# Sequence Changes in a Minibinder Against a Bacterial Cytochrome c Domain Protein

The target is a cytochrome c domain-containing protein from Bacteria.

Target sequence: MFRLSARYAFLASSALWLQPSMAAADDTQIARGEYLVTIGGCNDCHTPGYFFGKPDTSRFLGGSDVGFEIPGQGVFVGRNITPDKETGIGGWTREEIVTALQTGQRPDGRVLAPIMPWHAFAQLTEEDVTSIAVFLQSLKPVSNHVPGPFKPGEKVSTFLFRILPPGETAATAPN

Starting design, a 65-residue minibinder: MLTVIYRVGGRDFEVTAPEPEEMDDPSKLFEVTIRLLDSDPDPPSPEEILAVARLFAEYLRRLRQ

A model of the two together, with the target as the first chain:
Amino acid sequence: MFRLSARYAFLASSALWLQPSMAAADDTQIARGEYLVTIGGCNDCHTPGYFFGKPDTSRFLGGSDVGFEIPGQGVFVGRNITPDKETGIGGWTREEIVTALQTGQRPDGRVLAPIMPWHAFAQLTEEDVTSIAVFLQSLKPVSNHVPGPFKPGEKVSTFLFRILPPGETAATAPN
Amino acid sequence: MLTVIYRVGGRDFEVTAPEPEEMDDPSKLFEVTIRLLDSDPDPPSPEEILAVARLFAEYLRRLRQ
């Protein structure tokens, strides 16, 4: 007959008194993730209105309204990275979020363009990139479908930042 | 038309954009162009592009106060 349960129950009672809230540990990780998202500038390319000088904080990280045209590659629009299942990353596991941040590899097999600076995020520690993923998963879902990416020559449905080759002006690069 | 020049990483970039009032019209798609003015053969890096775009967004924020 096991008397370990009686001694373990007594020790467990003491451990319960000494156990900090598991929510406090999660809150610390979420706070770390929020800090890293803030200094990493994710809001810039993933929140509507930022590049119009009017960031829409009601749709924080809910997807960009601006496309960046990279010559020869197409037009890239910052995705909805809130946990909305249909229009965001709510269908992604934490590991899939980390993989996208550090390698550019999305779960659907598409590789993110380097304008999303995953090469730089590859330098994050596993702890820090996980904190970012945890923070993103903690966000309020925003239902917002982001168009694109667009192939070269495809009609673009967003406001556009066009990167011109040296010596070319806006007047000489119409589509 | 609005034109602004930014120096980033030792290189000059020209930003050309519609007037801010024109950018508020939801019925129109607008283009902002970023052009490296330097004769350096190296194309703009992603980091340079983002830095220039962020400087321009900050400029618009200040104008819209």
């Amino acid at each position: 007959m096991f008397r370990l349960s009686a001694r373990y129950a007594f020790l467990a009672s003491s451990a319960l008194w000494l156990q900090p809230s598991m929510a406090a540990a999660d809150d610390t990780q979420i706070a770390r993730g929020e800090y890293l998202v803030t200094i990493g500038g994710c809001n810039d390319c993933h929140t509507p209105g930022y590049f119009f000088g009017k960031p829409d904080t009601s749709r924080f990280l809910g997807g960009s309204d601006v496309g960046f045209e990279i010559p020869g590659q197409g037009v890239f629009v910052g995705r909805n990275i809130t946990p909305d299942k249909e229009t965001g990353i709510g269908g992604w596991t934490r590991e899939e979020i980390v993989t996208a941040l550090q390698t550019g590899q999305r779960p659907d097999g598409r590789v993110l363009a380097p304008i999303m600076p995953w090469h730089a995020f590859a330098q994050l520690t596993e702890e820090d990139v996980t904190s970012i993923a945890v923070f993103l998963q903690s966000l309020k879902p925003v239902s917002n479908h982001v168009p694109g990416p667009f192939k070269p020559g495809e009609k673009v449905s967003t406001f556009l930042f066009r990167i011109l080759p040296p010596g070319e002006t806006a007047a000489t690069a119409p589509n | 038309m609005l034109t602004v020049i930014y120096r980033v990483g030792g290189r000059d970039f020209e930003v050309t954009a519609p007037e801010p009032e024109e950018m508020d019209d939801p019925s129109k798609l607008f283009e902002v162009t970023i052009r490296l003015l330097d004769s350096d053969p190296d194309p703009p890096s992603p980091e340079e592009i983002l830095a220039v775009a962020r400087l321009f967004a900050e400029y618009l924020r200040r104008l819209r106060q």

Both the structures and the binding outcomes described here are computed from models of the two proteins in complex; none has been measured.

## Round 1: M23→V and L29→S

Both edits fall in the loop before the binder's strand 3. M23 rests against target F52 and F159, while L29 touches S157 and T158. Together the edits are predicted to leave binding about unchanged, so the working design stays as it was. V23 keeps F52 but loses F159, S29 has no steady target contact, and the neighboring D24 loses its salt bridge with target K54. The likely reading is that these loop contacts contribute little individually, though offsetting effects are possible.

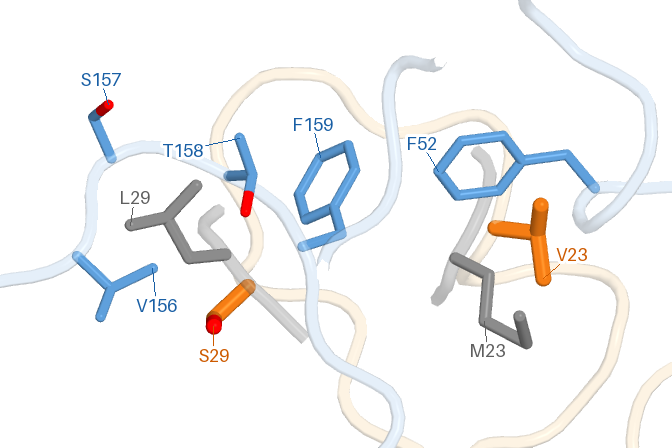
Close-up of M23→V and L29→S, with the old side chains gray, the new ones orange and target residues F52, V156, S157, T158 and F159 blue. Only one of the repeated predictions is pictured each time, with dashes for its possible hydrogen bonds; the text follows the consensus of the predictions, so the two can differ.

## Round 2: P44→R and I49→M

P44, in a loop, only grazes target I163. I49, on helix 1, sits among three hydrophobic target residues, F68, I115 and I163. The pair is predicted to impair binding severely, and neither edit is kept. The model no longer settles on one way of docking, so no new contacts can be read for either residue. The positive charge brought near I163 may be part of the problem, but the two edits are not separated.

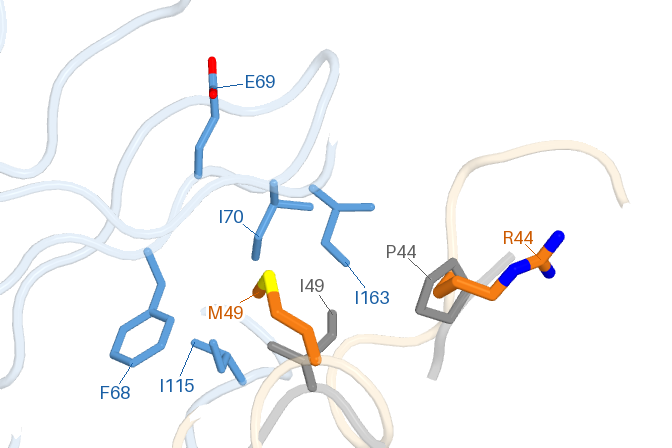
Close-up of P44→R and I49→M beside target residues F68, E69, I70, I115 and I163.

## Round 3: V32→I and P46→N

V32, on strand 3, touches target F159 and F161, and its backbone hydrogen-bonds with L160 and R162. P46, on helix 1, touches P114 and I115. Affinity is expected to stay about level, and the working design stands. I32 keeps the backbone bonds and F161, exchanging F159 for F52; N46 keeps only I115. Isoleucine is as hydrophobic as valine, which probably explains why position 32 accepts it.

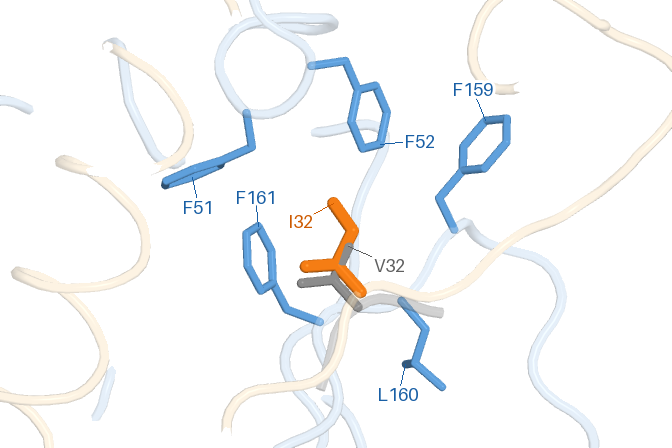
Close-up of V32→I with target residues F51, F52, F159, L160 and F161.

## Round 4: E31→N and P46→Q

E31, in the loop leading into strand 3, lies against target L160 and forms a salt bridge with R162. P46 is again the proline that meets P114 and I115. This combination, too, is predicted to make little difference to binding, and it is set aside. N31 still touches L160 and R162 but, being uncharged, has no salt bridge; Q46 retains both of the proline's contacts. Remaining contact at both sites may be enough to hold the prediction level.

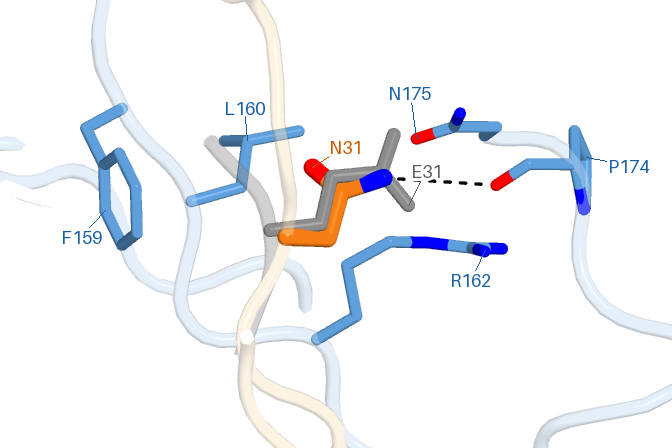
Close-up of E31→N with target residues F159, L160, R162, P174 and N175.

## Round 5: L60→G and R61→K

Both residues lie toward the end of helix 1, where L60 touches target F52 and R61 touches G53. The edits are expected to leave affinity roughly where it was, and the working design does not change. G60 has no side chain to reach the target, while K61 keeps both the positive charge and the contact with G53. Elsewhere, the binder's L50 gains contact with F68. Since M23 also covers F52, losing L60's contact may cost little.

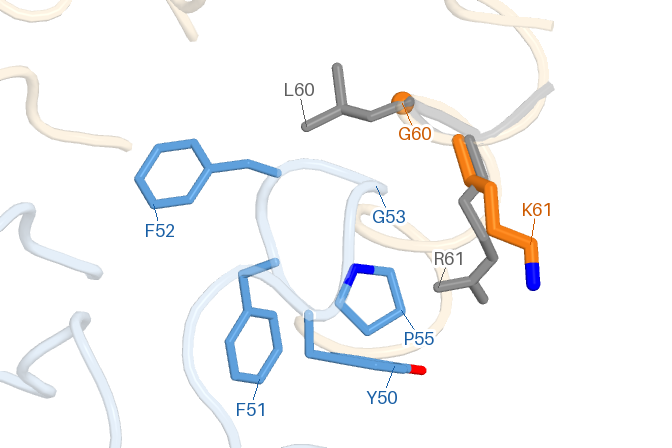
Close-up of L60→G and R61→K near target residues Y50, F51, F52, G53 and P55.

## Round 6: P26→R and L29→D

These edits return to the loop before strand 3. P26 has no steady contact with the target; L29 touches S157 and T158. The pair is predicted to improve binding, and both edits are carried forward. R26 now lies against target F52 and forms a salt bridge with D65, while D29 touches nothing steadily. Some contacts are lost as well, including the backbone hydrogen bond between the binder's F30 and L160. The new pairing of opposite charges at R26 is a plausible source of the gain, but L29→D cannot be ruled out as a contributor.

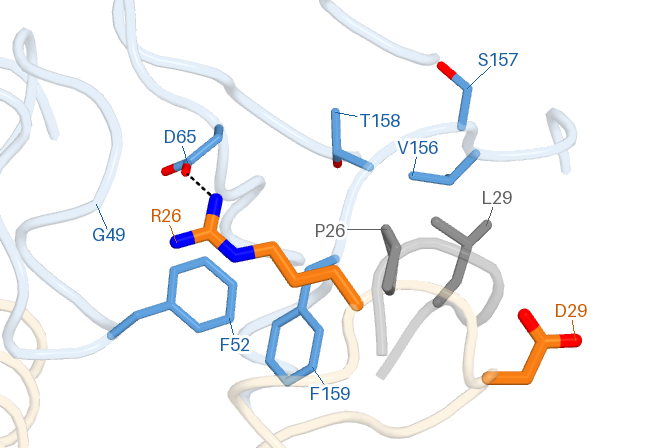
Close-up of P26→R and L29→D with target residues G49, F52, D65, V156, S157, T158 and F159.

## Round 7: E31→L and F56→H

In the working design, E31 touches target L160 and R162 and keeps its salt bridge with R162. F56, on helix 1, touches F161. The exchange is predicted to have no clear effect on binding, and neither edit is adopted. L31 still reaches L160 and R162, without the salt bridge, and H56 loses steady contact with the target. New contacts from the binder's F30 to F159 and from P46 to I115 may compensate.

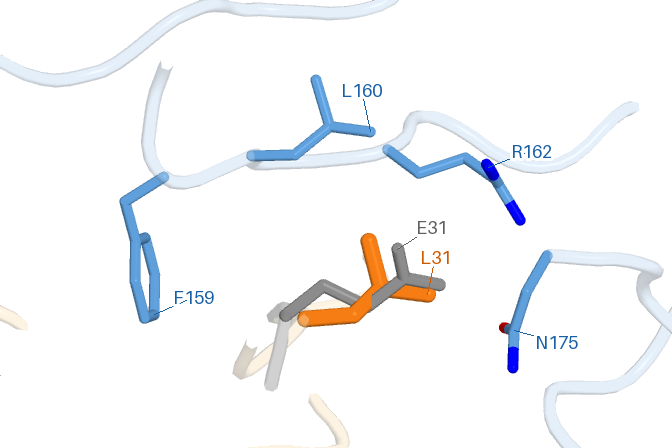
Close-up of E31→L with target residues F159, L160, R162 and N175.

## Round 8: R35→W and I49→W

R35, on strand 3, touches target L164 and T169, and its side chain hydrogen-bonds to the backbone of E168. I49 remains among F68, I115 and I163. Two tryptophans here are expected to reduce affinity sharply, and the working design is retained. W35 touches L164 and A170 but loses the hydrogen bond; W49 keeps all three isoleucine contacts. Nearby, the binder's L50 loses I115 and F56 loses F161. The extra bulk may push other residues out of place, though which tryptophan matters more is unresolved.

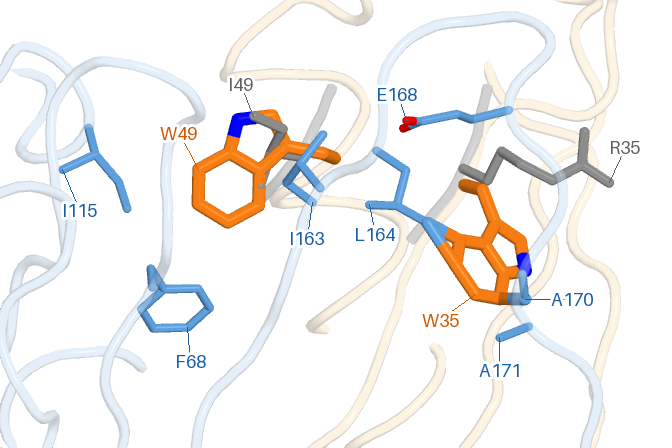
Close-up of R35→W and I49→W with target residues F68, I115, I163, L164, E168, A170 and A171.

## Round 9: V32→N and I34→K

Both residues belong to strand 3. V32 touches target F159 and F161 and shares backbone hydrogen bonds with L160 and R162. I34 touches I163 and bonds through its backbone to R162 and L164. The pair is predicted to impair binding severely, and it goes no further. The modeled complex loses any settled arrangement, leaving no reliable new contacts. A polar side chain and a charged one replacing two hydrophobic ones are a likely cause, since this part of the target offers mostly hydrophobic side chains.

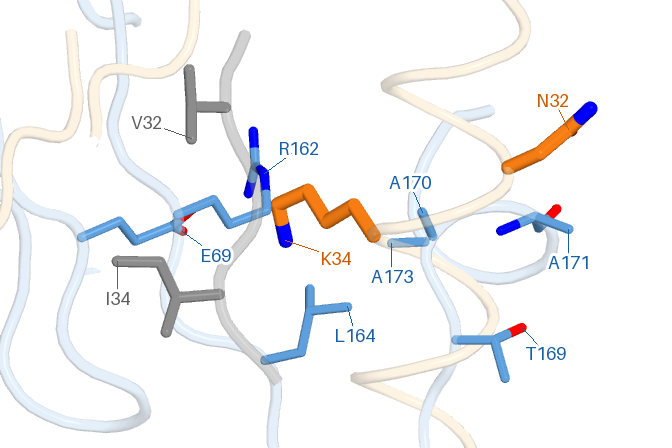
Close-up of V32→N and I34→K, laid onto the earlier design's pose, with target residues E69, R162, L164, T169, A170, A171 and A173.

## Round 10: P46→N and R64→Y

Here both edits are on helix 1. P46 touches target P114. R64 touches G53 and K54 and hydrogen-bonds through its side chain to the backbone of F52, but its positive charge sits close to that of K54. The pair is predicted to improve binding, and both edits join the working design. N46 touches I115 and hydrogen-bonds through its side chain to the backbone of P114. Y64 gives up the bond to F52 yet keeps G53 and K54. Removing the like-charge clash with K54 probably helps, but the pair does not show how much each edit contributes.

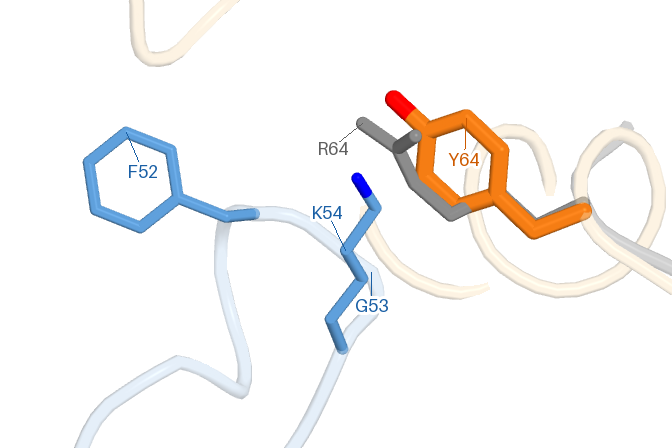
Close-up of R64→Y with target residues F52, G53 and K54.

## Round 11: T16→I and N46→D

T16, on strand 2, has no steady target contact. N46 touches I115 and holds its side-chain hydrogen bond to the backbone of P114. The two edits are expected to reduce affinity greatly, so N46 and T16 both remain. I16 gains contact with target A170, whereas D46 keeps I115 but loses the bond to P114. That lost bond, together with the new negative charge, may account for the decline, although I16 changed at the same time.

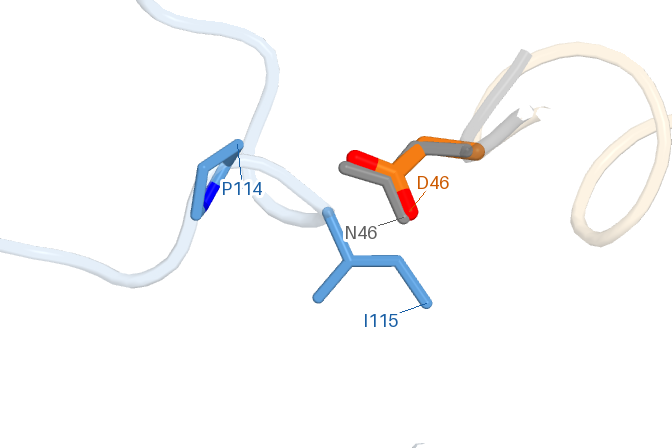
Close-up of N46→D with target residues P114 and I115.

## Round 12: M23→L and R26→P

M23 touches target F52 and F159. In the current model R26 makes only light contact with F52, D65 and F159. Changing both is predicted to impair binding severely, and the working design is left alone. L23 keeps F159 but not F52, and P26 has no steady contact. The binder's F30 and I34 gain contacts with F159 and F161, yet the prediction still falls. Losing the positive charge near D65 is one plausible reason.

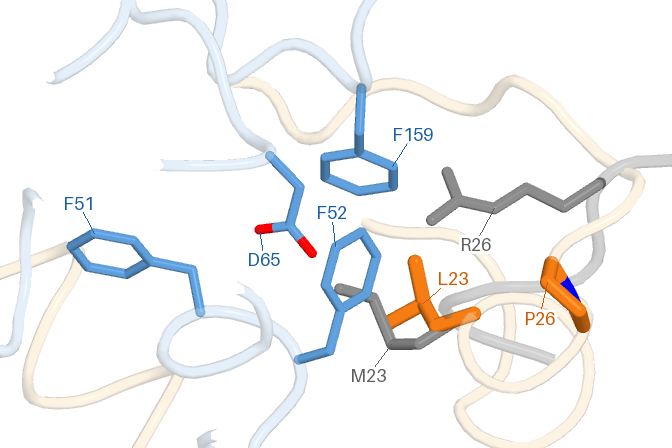
Close-up of M23→L and R26→P with target residues F51, F52, D65 and F159.

## Round 13: N46→L and A53→V

N46 makes its contact with I115 and its bond to the P114 backbone. A53, further along helix 1, fits against target F51, F68 and F161. The pair is expected to reduce affinity greatly, and neither edit is retained. L46 touches P114 and I115 without the hydrogen bond, and V53 loses F161. The binder's I49 also loses F68, and R54 loses some of its contact with D44. Valine's added bulk may disturb this stretch of helix, but L46 could be equally responsible.

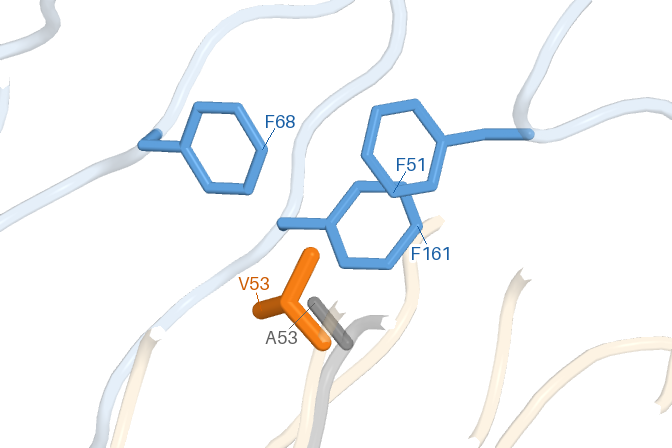
Close-up of A53→V with target residues F51, F68 and F161.

## Round 14: V4→Q and T16→V

V4, on strand 1, and T16, on strand 2, both lack steady contact with the target. Together the edits are predicted to improve binding, and both are carried forward. Q4 still touches nothing on the target, but V16 now meets A170. A small hydrophobic contact there may explain some of the gain; Q4's share, if any, cannot be read from the interface.

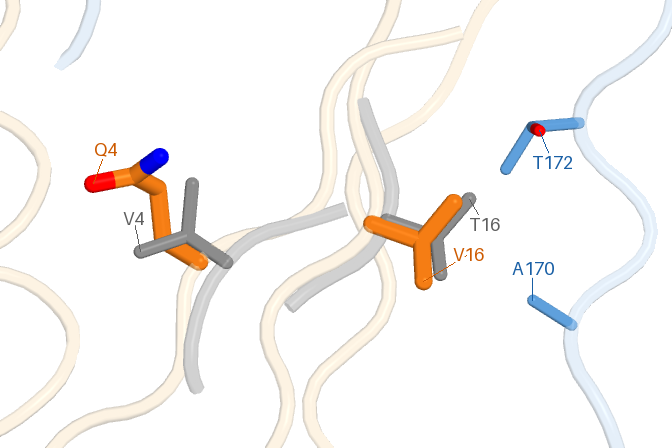
Close-up of V4→Q and T16→V with target residues A170 and T172.

## Round 15: E14→Q and E31→V

E14, on strand 2, does not touch the target. E31 touches L160 and R162 and has its salt bridge with R162. The pair is predicted to impair binding, and the working design holds. Q14 remains without contact, while V31 keeps L160 and R162 but not the salt bridge. That loss is not a sufficient explanation: N31 and L31 gave it up with little predicted change, so the contacts leave this result open.

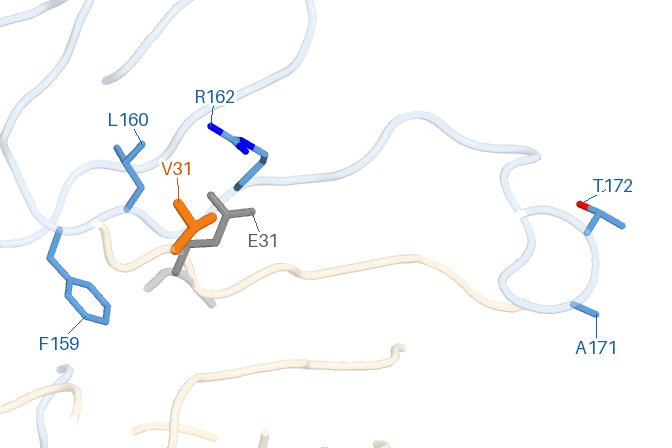
Close-up of E31→V with target residues F159, L160, R162, A171 and T172.

## Round 16: Y6→F and E31→V

Y6, on strand 1, has no steady target contact, and E31 is the same salt-bridging residue as before. These edits are expected to reduce affinity greatly, and they are dropped. F6 touches nothing on the target, and V31 again holds L160 and R162 without the salt bridge. The binder's R26 even regains its salt bridge with D65. Nothing at the interface explains so large a drop.

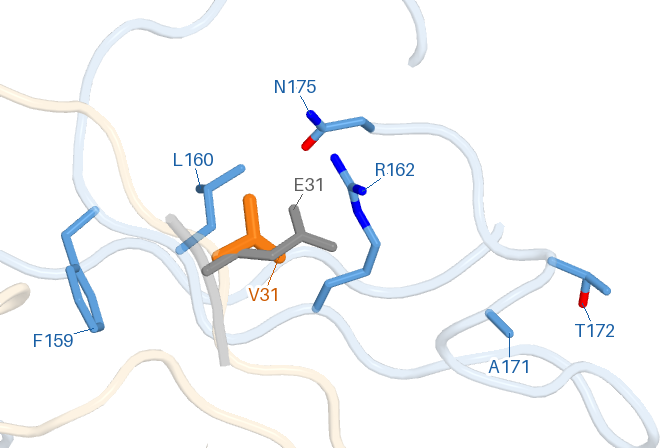
Close-up of E31→V, made alongside Y6→F, with target residues F159, L160, R162, A171, T172 and N175.

## Round 17: T3→I and E31→V

T3 is another strand 1 residue out of reach of the target; E31 contributes its contacts with L160 and R162 and the salt bridge. The combination is predicted to impair binding, so the working design keeps T3 and E31. I3 makes no contact, and V31 now touches only R162. Weaker contact at position 31 may play a part, but the effect of I3 is not isolated.

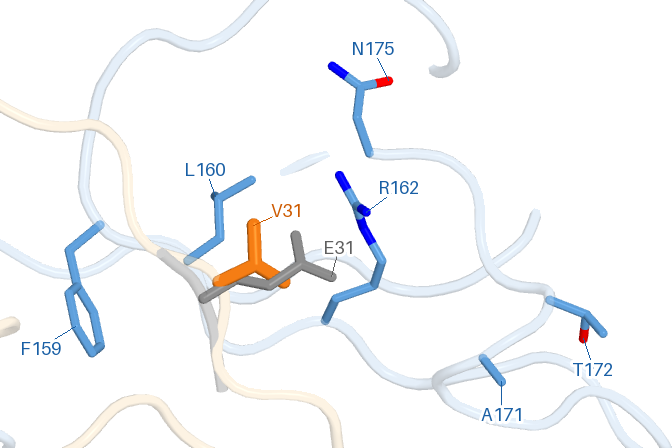
Close-up of E31→V, made alongside T3→I, with target residues F159, L160, R162, A171, T172 and N175.

## Round 18: M23→F and T33→V

M23 touches target F52 and F159, and T33, on strand 3, touches L164. The two edits are expected to reduce affinity greatly, and both are rejected. Yet F23 keeps both of methionine's contacts, and V33 keeps L164 while adding A170. R26 also recovers its salt bridge with D65. The listed contacts look no poorer than before, so they do not explain the result.

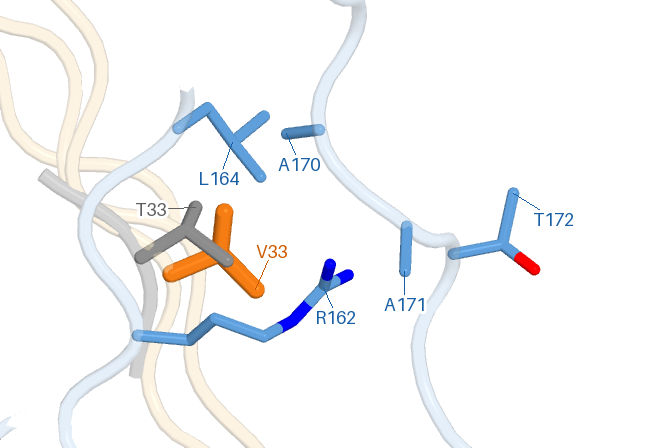
Close-up of T33→V with target residues R162, L164, A170, A171 and T172.

## Round 19: R26→I and N46→W

R26 lightly touches target S157, T158 and F159 in this model, and N46 touches I115. Changing both is predicted to impair binding severely, and neither edit is accepted. I26 has no steady contact, whereas W46 reaches I70, P114 and I115. More contact at position 46 therefore does not rescue the prediction. Loss of the charge at position 26 may contribute, as may tryptophan's size.

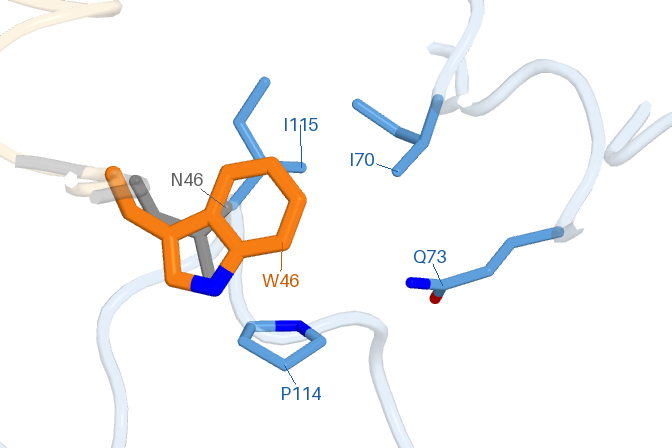
Close-up of N46→W with target residues I70, Q73, P114 and I115.

## The final design

The best design overall is the one reached in round 14. It carries V4→Q, T16→V, P26→R, L29→D, P46→N and R64→Y, and is predicted to bind far better than the starting design.

Final design: MLTQIYRVGGRDFEVVAPEPEEMDDRSKDFEVTIRLLDSDPDPPSNEEILAVARLFAEYLRRLYQ

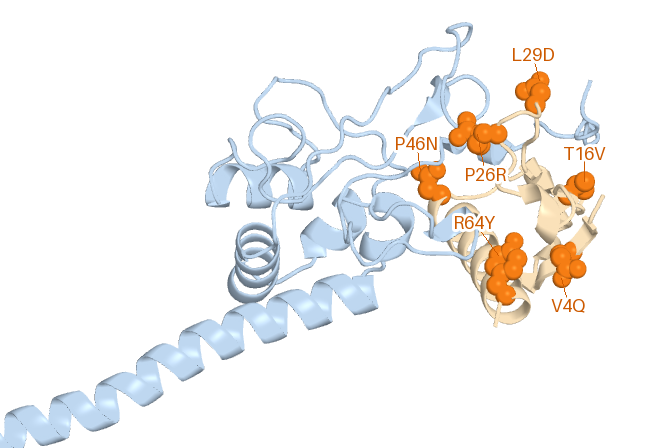
The whole final complex, with the target pale blue, the binder pale orange and the side chains that differ from the start shown as orange spheres.

## What this target wants from a binder

The predictions favor a hydrophobic core on strand 3 and helix 1. V32 and I34 meet target F159, F161 and I163 while their backbones bond to the neighboring target strand. Position 32 accepts isoleucine, but asparagine there, paired with lysine at 34, is predicted to be very damaging. On helix 1, I49 and A53 face F51, F68, F161 and I163. Isoleucine and alanine are the favored choices, since every pair that altered either one is predicted to do much worse. L60 and F56 seem more forgiving.

Around this core, charge and polarity matter. An arginine at 26, within reach of D65, is favored, and both pairs that removed it fare far worse. R54 keeps a salt bridge with D44 throughout the final interface, though it was never varied. At 64, near K54, tyrosine appears preferable to a second positive charge. Asparagine is favored at 46, where aspartate, leucine and tryptophan all appear in pairs with large predicted losses. At 16, a small hydrophobic valine can meet A170.

Some advice stays tentative. E31 pairs with R162, yet asparagine and leucine are tolerated there; valine does worse in all three of its pairs, each with a different partner. M23 accepts valine in one pair, while leucine and phenylalanine appear in poor ones. Above all, added contact is not a reliable guide: tryptophans at 35, 46 and 49 touch the target well and still belong to pairs predicted to bind far worse.